# Swapping residues in a nanobody against RayT

The target is the REP element-mobilizing transposase RayT from Bacteroidota.

Target sequence: MGFKYSITTNEKYFLTITVVDWVDVFTRKELAAVIVDALNYCIEHKGLQVYAWCLMPSHLHLIASTNNDEILLSDVMRDFKKFTSKEVVKTIQLIPESRREWLLNKFEFAGRYNPKIKNYKFWQDGLHPIEVTSNKFTDQKLNYIHQNPVEAGIVYSAKDYILSSAAVYAGEYPGLVKVTILE

Starting nanobody, numbered sequentially: DVQLVESGGGLVQPGGSLRLSCVASGFEMIYYNMGWVRQAPGKGLEWVSDILILGFTEYADSVKGRFAISRDNAKNTLYLQMNRLKPEDTAVYYCARHSRFAREDGDDDGFIAGQGTQVTVSS

A model of the two together, with the target as the first chain:
């Protein structure tokens, strides 16, 4: 059980996690705040390193790694998905949300046939990881992430979308998530 | 090292006002949920108010309408404006950083508080 079997990598991954059935839950700022809070929690307490992020209405894009060879990014993201699914479902029950019953039924039904899911399934399975191995590829993914809200017609300029790292890379405002800037 | 330093407490007459300040160091306040808790003599900790990421504020029923929480992220400082103070508000007030996820994660360090500032409301 020596060190020769400790193969841990801090490589950067482009990740996408998506709400079941692509439901637009993050149009509600109370629900978006859960995601931002969880990202910063995982950065502070779980060894997550976020280089770029964008929270779309139904999915989250990240460029991320861990800050320690002994921490697997997949483990951190599993905890993130667990933390956020519980808190989003709880928050839907507590805020004035006109779609509350429909959303809760949707997420309850999505978890119905999985014995590991007790009440609700919020996120689709998987992280869709793509390793980012070169500066050119990293720059392509960075641009892709930041342009997503523009391509979706939500904002005219990427830096105007506060639920992303675009403004931070533009040298404006510190942003909502503590990102590590890629040079 | 994470530190929270409260100030602005003191002796005030009923009906008066005080503004508490809390300067944070070792972290950038913009990334965290912040709040105030208080401890009256001989009592346990009582939640007072939170300010969350994206600007949501919440208040305990006992202070709602009288207290206002705010923060200045550029100064890394949290505030509590306390108006129409009552003798029941007498307590040590603590500035706190907290996490919604520490319990789920089993992390007892998800709550960080300063040394507190004494508020005494008395004639």
């Amino acid at each position: 059980m020596g060190f020769k079997y400790s193969i841990t990598t801090n490589e950067k991954y482009f990740l996408t996690i998506t709400v079941v059935d692509w439901v637009d839950v993050f149009t509600r700022k109370e629900l978006a705040a859960v995601i931002v809070d969880a990202l910063n929690y995982c950065i502070e307490h779980k060894g997550l390193q976020v280089y770029a992020w964008c929270l779309m209405p139904s999915h989250l894009h990240l460029i991320a790694s861990t800050n320690n060879d002994e921490i697997l990014l997949s483990d951190v993201m599993r905890d993130f998905k667990k933390f956020t699914s519980k808190e989003v479902v709880k928050t839907i029950q507590l805020i004035p949300e006109s779609r509350r019953e429909w959303l809760l039924n949707k997420f309850e039904f999505a978890g119905r046939y999985n014995p590991k899911i007790k009440n609700y399934k919020f996120w689709q399975d998987g992280l869709h990881p793509i390793e980012v191995t070169s500066n050119k590829f990293t720059d392509q993914k960075l641009n892709y992430i930041h342009q997503n809200p523009v391509e979706a017609g939500i904002v005219y300029s990427a830096k105007d979308y506060i639920l992303s790292s675009a403004a931070v890379y533009a040298g404006e405002y510190p942003g909502l998530v503590k990102v590590t800037i890629l040079e | 090292d994470v530190q929270l330093v409260e100030s602005g407490g003191g002796l005030v007459q009923p009906g008066g006002s005080l503004r508490l300040s809390c300067v944070a160091s070792g972290f950038e306040m913009i990334y965290y949920n912040m709040g105030w808790v208080r401890q009256a003599p001989g009592k346990g900790l009582e939640w007072v108010s939170d300010i969350l990421i994206l600007g949501f504020t919440e208040y305990a029923d006992s202070v709602k309408g009288r207290f206002a929480i705010s923060r200045d992220n550029a100064k890394n400082t949290l505030y509590l404006q306390m108006n129409r103070l009552k003798p029941e508000d007498t307590a040590v007030y603590y500035c706190a950083r907290h996490s919604r996820f520490a319990r789920e994660d089993g992390d007892d360090d998800g709550f960080i508080a300063g040394q507190g500032t004494q508020v005494t409301v008395s004639s």

Every structure and binding outcome here is a computed prediction, with no measurement behind it.

## F to M at position 101

What happens when a flexible chain replaces a ring in the binder's CDR3 loop?

Result: The swap is predicted to weaken binding and is dropped. Methionine keeps target A38, Y41 and F83 but trades D37 and E87 for C42 and D79, apparently a poor exchange on its own.

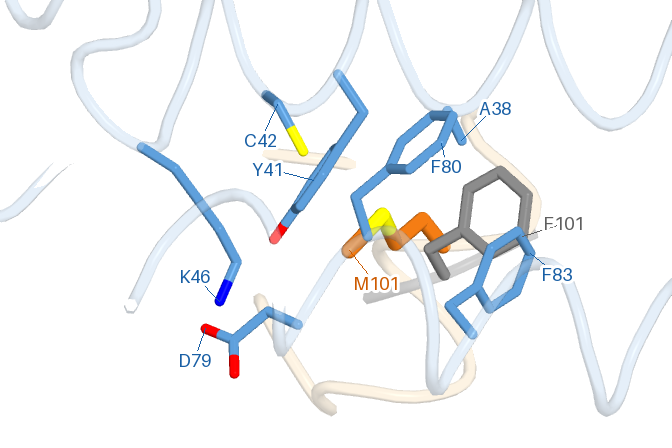
F to M at position 101, old side chain gray and new orange, with target residues including Y41 and F83 in blue. These views use one predicted model apiece and draw its polar contacts as dashes; a bond that most other predictions lack is treated as absent in the text.

## R to T at position 100

How does a short, neutral side chain fare next door?

Result: This variant is a far poorer predicted binder. Arginine forms salt bridges with target D37 and E87 and hydrogen-bonds to A33's backbone. Threonine cannot form those bridges, which may explain why this variant has no reliable placement.

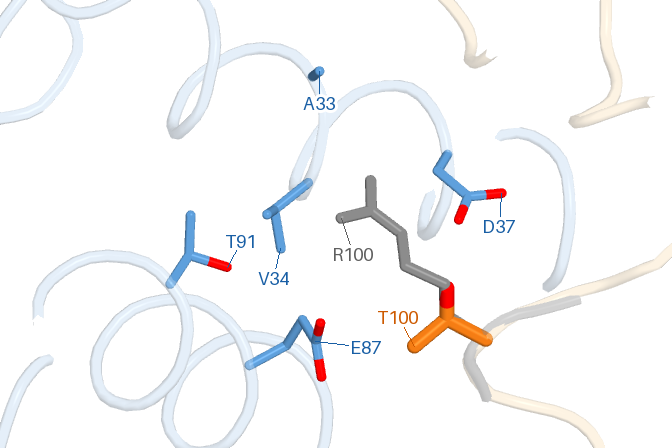
R to T at position 100, with target A33, D37 and E87.

## L to V at position 54, A to Y at 102, E to W at 104, D to L at 105

What do a trimmed CDR2 and a greasier CDR3 do?

Result: Binding becomes much less likely, by the model. Binder L54 originally rests against target A32, A33 and L176, A102 grazes target Y41, and E104 and D105 pair with target K86 and K46. Removing those charges may hurt, but the new arrangement is uncertain and no swap is isolated.

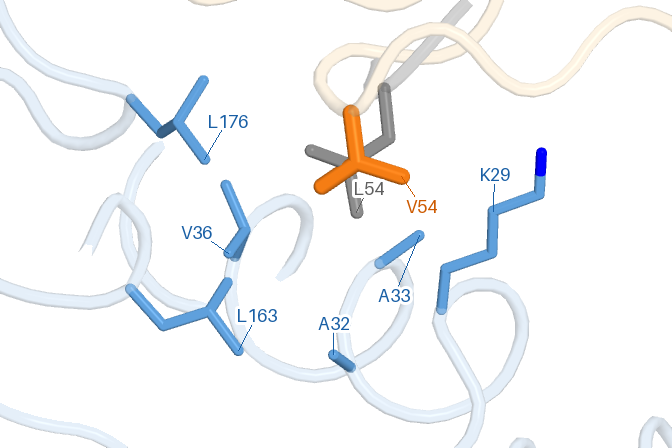
L to V at position 54, with target A32, A33 and L176.

## Y to H at position 31

How does a smaller ring suit CDR1?

Result: The swap is predicted to be harmful. Tyrosine lies against target N40 and loop residues L176, V177 and K178. Histidine offers less surface, perhaps too little in this background, and the model cannot settle on a placement.

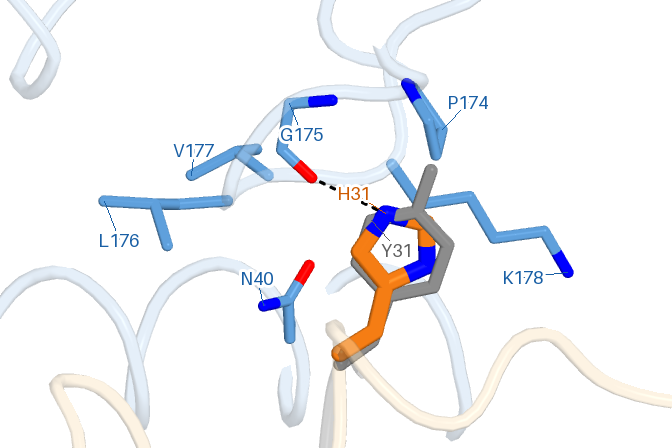
Y to H at position 31, with target N40, L176 and K178.

## F to K at position 56

What does a positive charge do in CDR2?

Result: Predicted binding weakens. Phenylalanine leans on target K29 and E30. Lysine might attract E30 yet repel K29, though the modelled complex is too uncertain to tell.

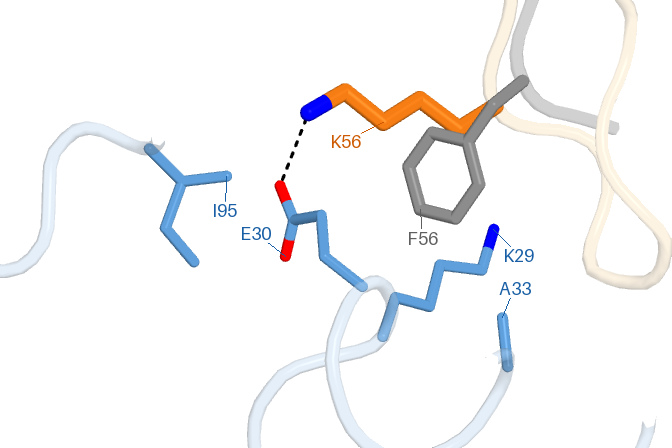
F to K at position 56, with target K29 and E30.

## D to S at position 109

Does removing a charge late in CDR3 matter?

Result: The swap is predicted to be harmless but brings no gain, so the starting design remains the running best. Aspartate has no lasting partner and serine only brushes target H45, suggesting a peripheral position.

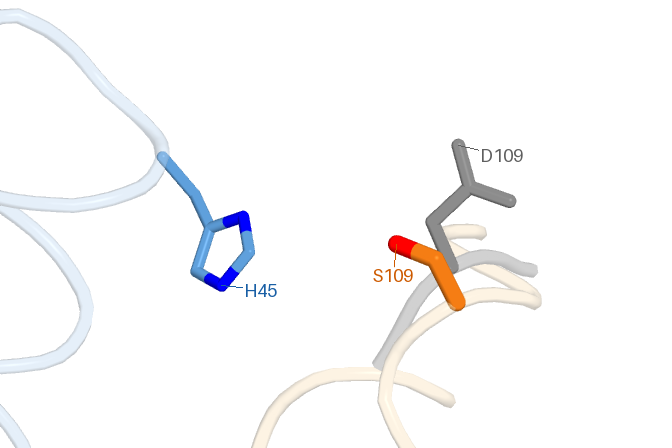
D to S at position 109, with target H45.

## Y to H at position 31, F to Y at 56, F to M at 101

What happens when all three loops change together?

Result: The variant is a better predicted binder and becomes the running best. Binder H31 keeps tyrosine's contacts and adds a hydrogen bond to target G175's backbone. Binder Y56 retains target E30 but loses K29, while M101 reaches target C42, K46 and D79.

Target D37 also changes partners, losing binder N33 and the R100 salt bridge while hydrogen-bonding to S99 and the R100 backbone. The swaps at 31 and 101 each hurt alone, so their effects seem to depend on context, and Y56 is not tested separately.

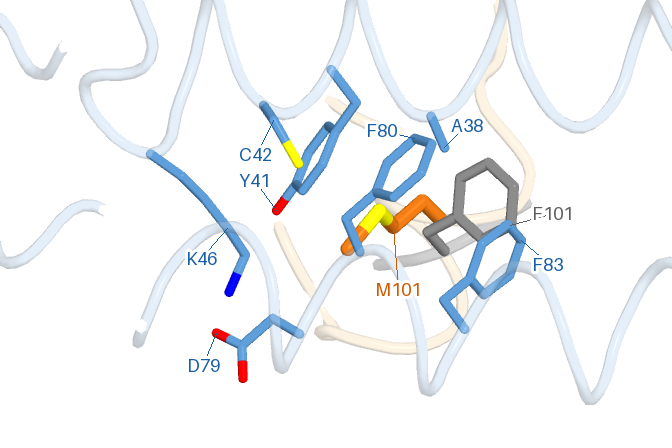
F to M at position 101, with target C42, K46 and D79.

## H to Q at position 31, Y to P at 56, R to T at 100, A to G at 102

How do smaller side chains fare across the loops?

Result: Together they are predicted to strengthen binding, and all carry forward. Binder Q31 preserves the hydrogen bonds to target N40 and G175, and P56 touches both target K29 and E30. Binder G102 retains only a faint contact with target Y41.

Binder T100 gives up arginine's salt bridge to target E87 but still lies against F83 and E87. Its backbone holds target D37, now joined by binder M101's backbone. Threonine, so damaging earlier, may be tolerated because the grip on D37 no longer needs arginine's side chain.

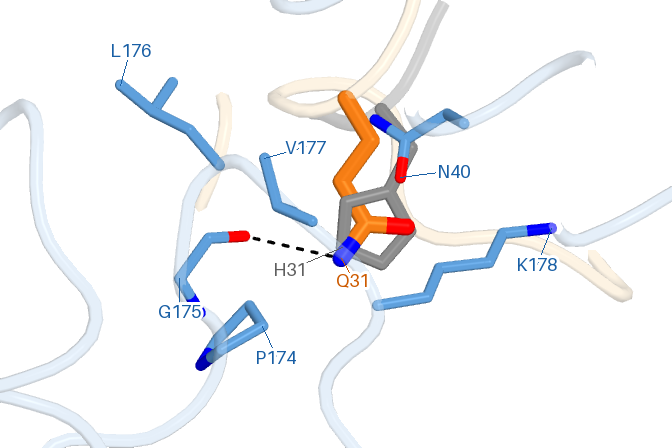
H to Q at position 31, with target N40, G175 and L176.

## Q to N at position 31

Does shortening this CDR1 amide by one carbon matter?

Result: The variant is far less likely to bind, by the model, so Q31 stays. Glutamine hydrogen-bonds to target G175's backbone and rests against L176 and K178. Asparagine may fall short of that loop, although there is no dependable structure to confirm it.

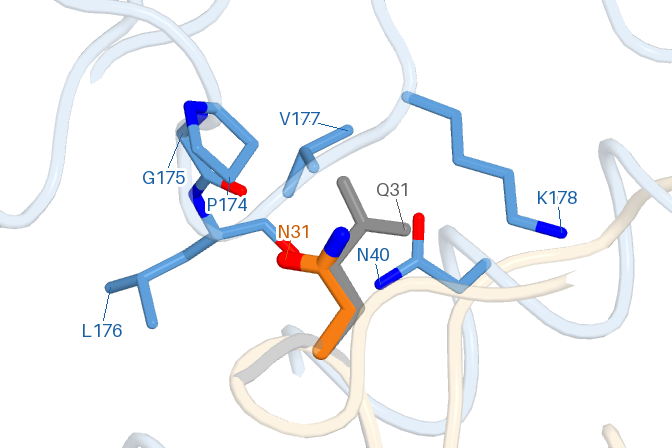
Q to N at position 31, overlaid on the earlier design's pose, with target N40, G175 and L176.

## E to Y at position 58

What does an aromatic ring do just beyond CDR2?

Result: The swap is predicted to be helpful and joins the running best. Glutamate has no stable contact, and tyrosine only skims target E30 and I95. Binder R97 also loses its salt bridge to target E44. These contacts hardly explain the gain, though removing a negative charge near E30 may contribute.

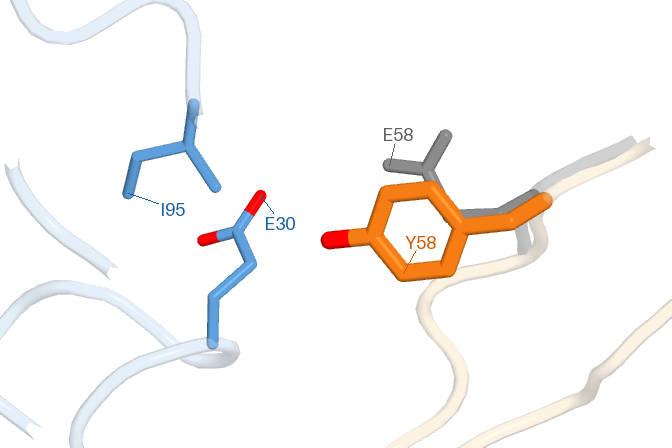
E to Y at position 58, with target E30 and I95.

## I to R at position 30, S to D at 99, G to P at 102

How do new charges and a stiffer CDR3 play out?

Result: Predicted binding drops sharply, and the swaps are discarded. Binder R30 keeps isoleucine's contact with target L176 and adds P174. Binder D99 loses serine's hydrogen bond to target D37, bonding instead to H45 near the like-charged E44. Binder T100 lets go of target D37, F83 and E87, while P102 grazes the last two. Repulsion or proline's rigidity could be displacing the loop.

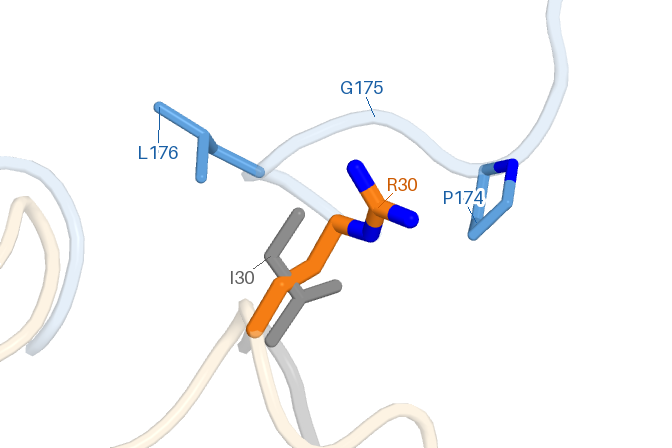
I to R at position 30, with target P174, G175 and L176.

## L to F at position 54, S to F at 99, M to G at 101, G to A at 102

What comes of redistributing bulk across CDR2 and CDR3?

Result: This is a much poorer predicted binder and is set aside. The model finds no convincing placement. Plausibly, G101 vacates methionine's niche among target A38, Y41 and F83, while F99 forfeits serine's bond to target D37. Binder F54 might also crowd leucine's spot beside target L163 and L176.

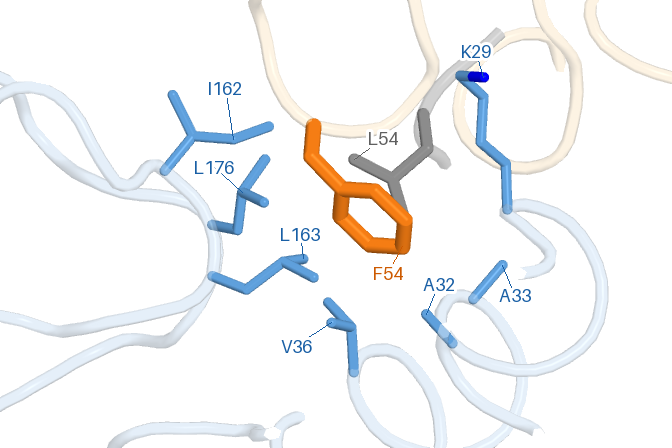
L to F at position 54, with target A32, L163 and L176.

## G to A at position 110

Does one methyl group near the end of CDR3 register?

Result: The model makes this variant more likely to bind, and it becomes the running best. Glycine has no persistent contact, whereas alanine sits against target Y41 and may also steady the loop. Elsewhere, binder E28 meets target Y173 and binder R97 regains its salt bridge to target E44.

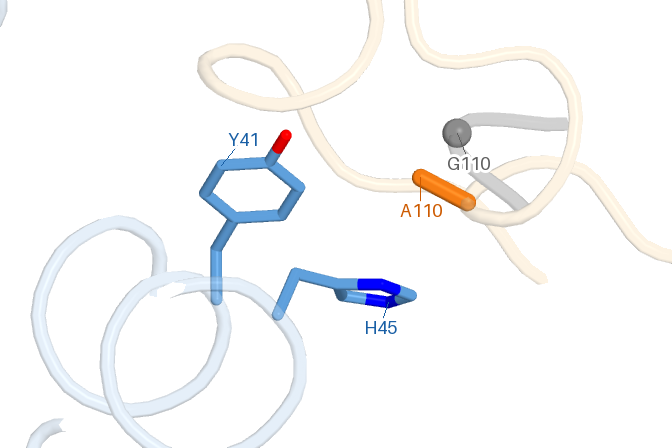
G to A at position 110, with target Y41 and H45.

## Y to F at position 32, N to Q at 33, G to Y at 102

What follows from conservative CDR1 swaps plus a ring in CDR3?

Result: The combination is predicted to be very harmful and is dropped. Lacking tyrosine's hydroxyl, binder F32 loses the hydrogen bond to target E44 and rests against N40. Binder Q33 loses a faint touch on target D37, and Y102, like glycine, merely grazes target Y41. The missing bond and the unused bulk are both plausible causes.

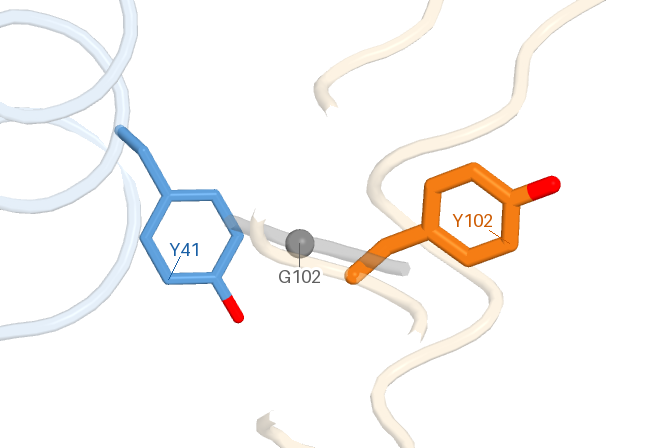
G to Y at position 102, with target Y41.

## A to Y at position 110

How does a large ring compare with the methyl?

Result: Tyrosine is predicted to weaken binding, so alanine stays. The contact with target Y41 disappears, and binder S99 and D107 stop resting against that ring too. D107 also loses its hydrogen bond to target H45. Tyrosine is probably too large for this spot.

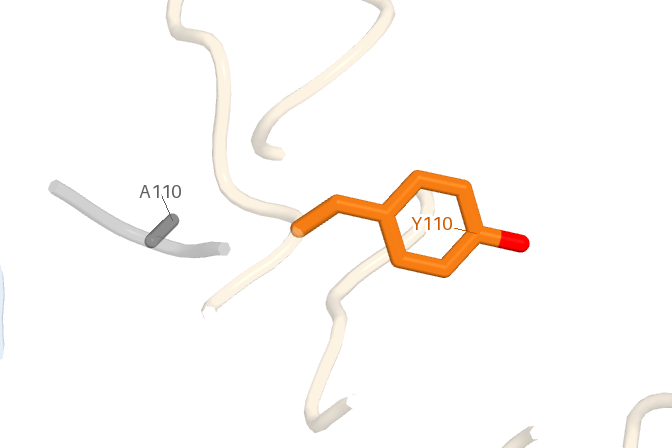
A to Y at position 110, with the old binder laid onto the new pose.

## Y to F at position 32, S to T at 99, G to R at 102

How does F32 fare with different CDR3 partners?

Result: The variant is a poorer predicted binder and is not kept. Binder T99 preserves serine's contacts with target D37 and Y41, and R102 hardly reaches Y41. Binder F32 again loses the bond to target E44, and M101's backbone releases target D37. The repeat points toward Y32's hydroxyl, but both F32 variants also replace G102.

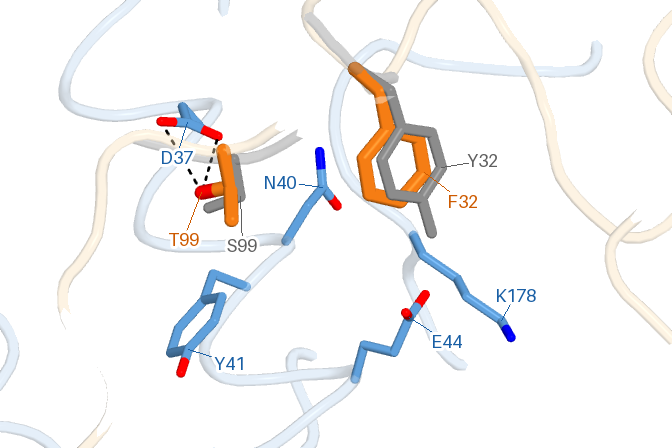
S to T at position 99 and Y to F at 32, with target D37, N40, Y41 and E44.

## The final design

The overall best is the variant that introduces A110, a far better predicted binder than the start. It also carries Q31, P56, Y58, T100, M101 and G102.

Final sequence: DVQLVESGGGLVQPGGSLRLSCVASGFEMIQYNMGWVRQAPGKGLEWVSDILILGPTYYADSVKGRFAISRDNAKNTLYLQMNRLKPEDTAVYYCARHSTMGREDGDDDAFIAGQGTQVTVSS

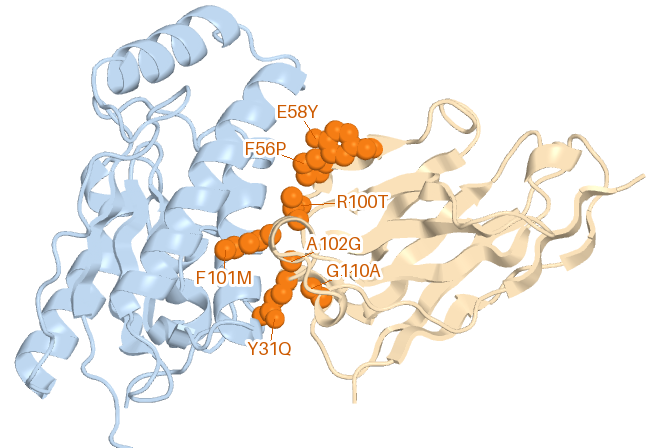
The final complex, target pale blue and binder pale orange, with side chains that differ from the start as orange spheres.

## What RayT wants from a binder

On the target's helices, the predictions favor hydrogen bonds to D37, supplied by a small hydroxyl side chain at binder position 99 and the backbones of 100 and 101. They favor a sizeable hydrophobic residue at 101 against target Y41 and F83, and a small methyl at 110 against Y41. Polar partners surround this core: binder Y32 and R97 for target E44, and binder D105 and D107 for target K46 and H45.

On the target's loops, they favor glutamine at binder position 31, reaching G175, and leucine at 54, beside L163 and L176. At the edge, tyrosine is preferred to glutamate at binder position 58.

The predictions argue against asparagine at 31, lysine at 56 and a large ring at 110. Less certainly, because the swaps come in groups, they disfavor acid or bulk at 99, glycine at 101, replacing G102 and removing Y32's hydroxyl. Context matters too: T100 and M101 are each predicted to be harmful alone, yet both belong to the best design.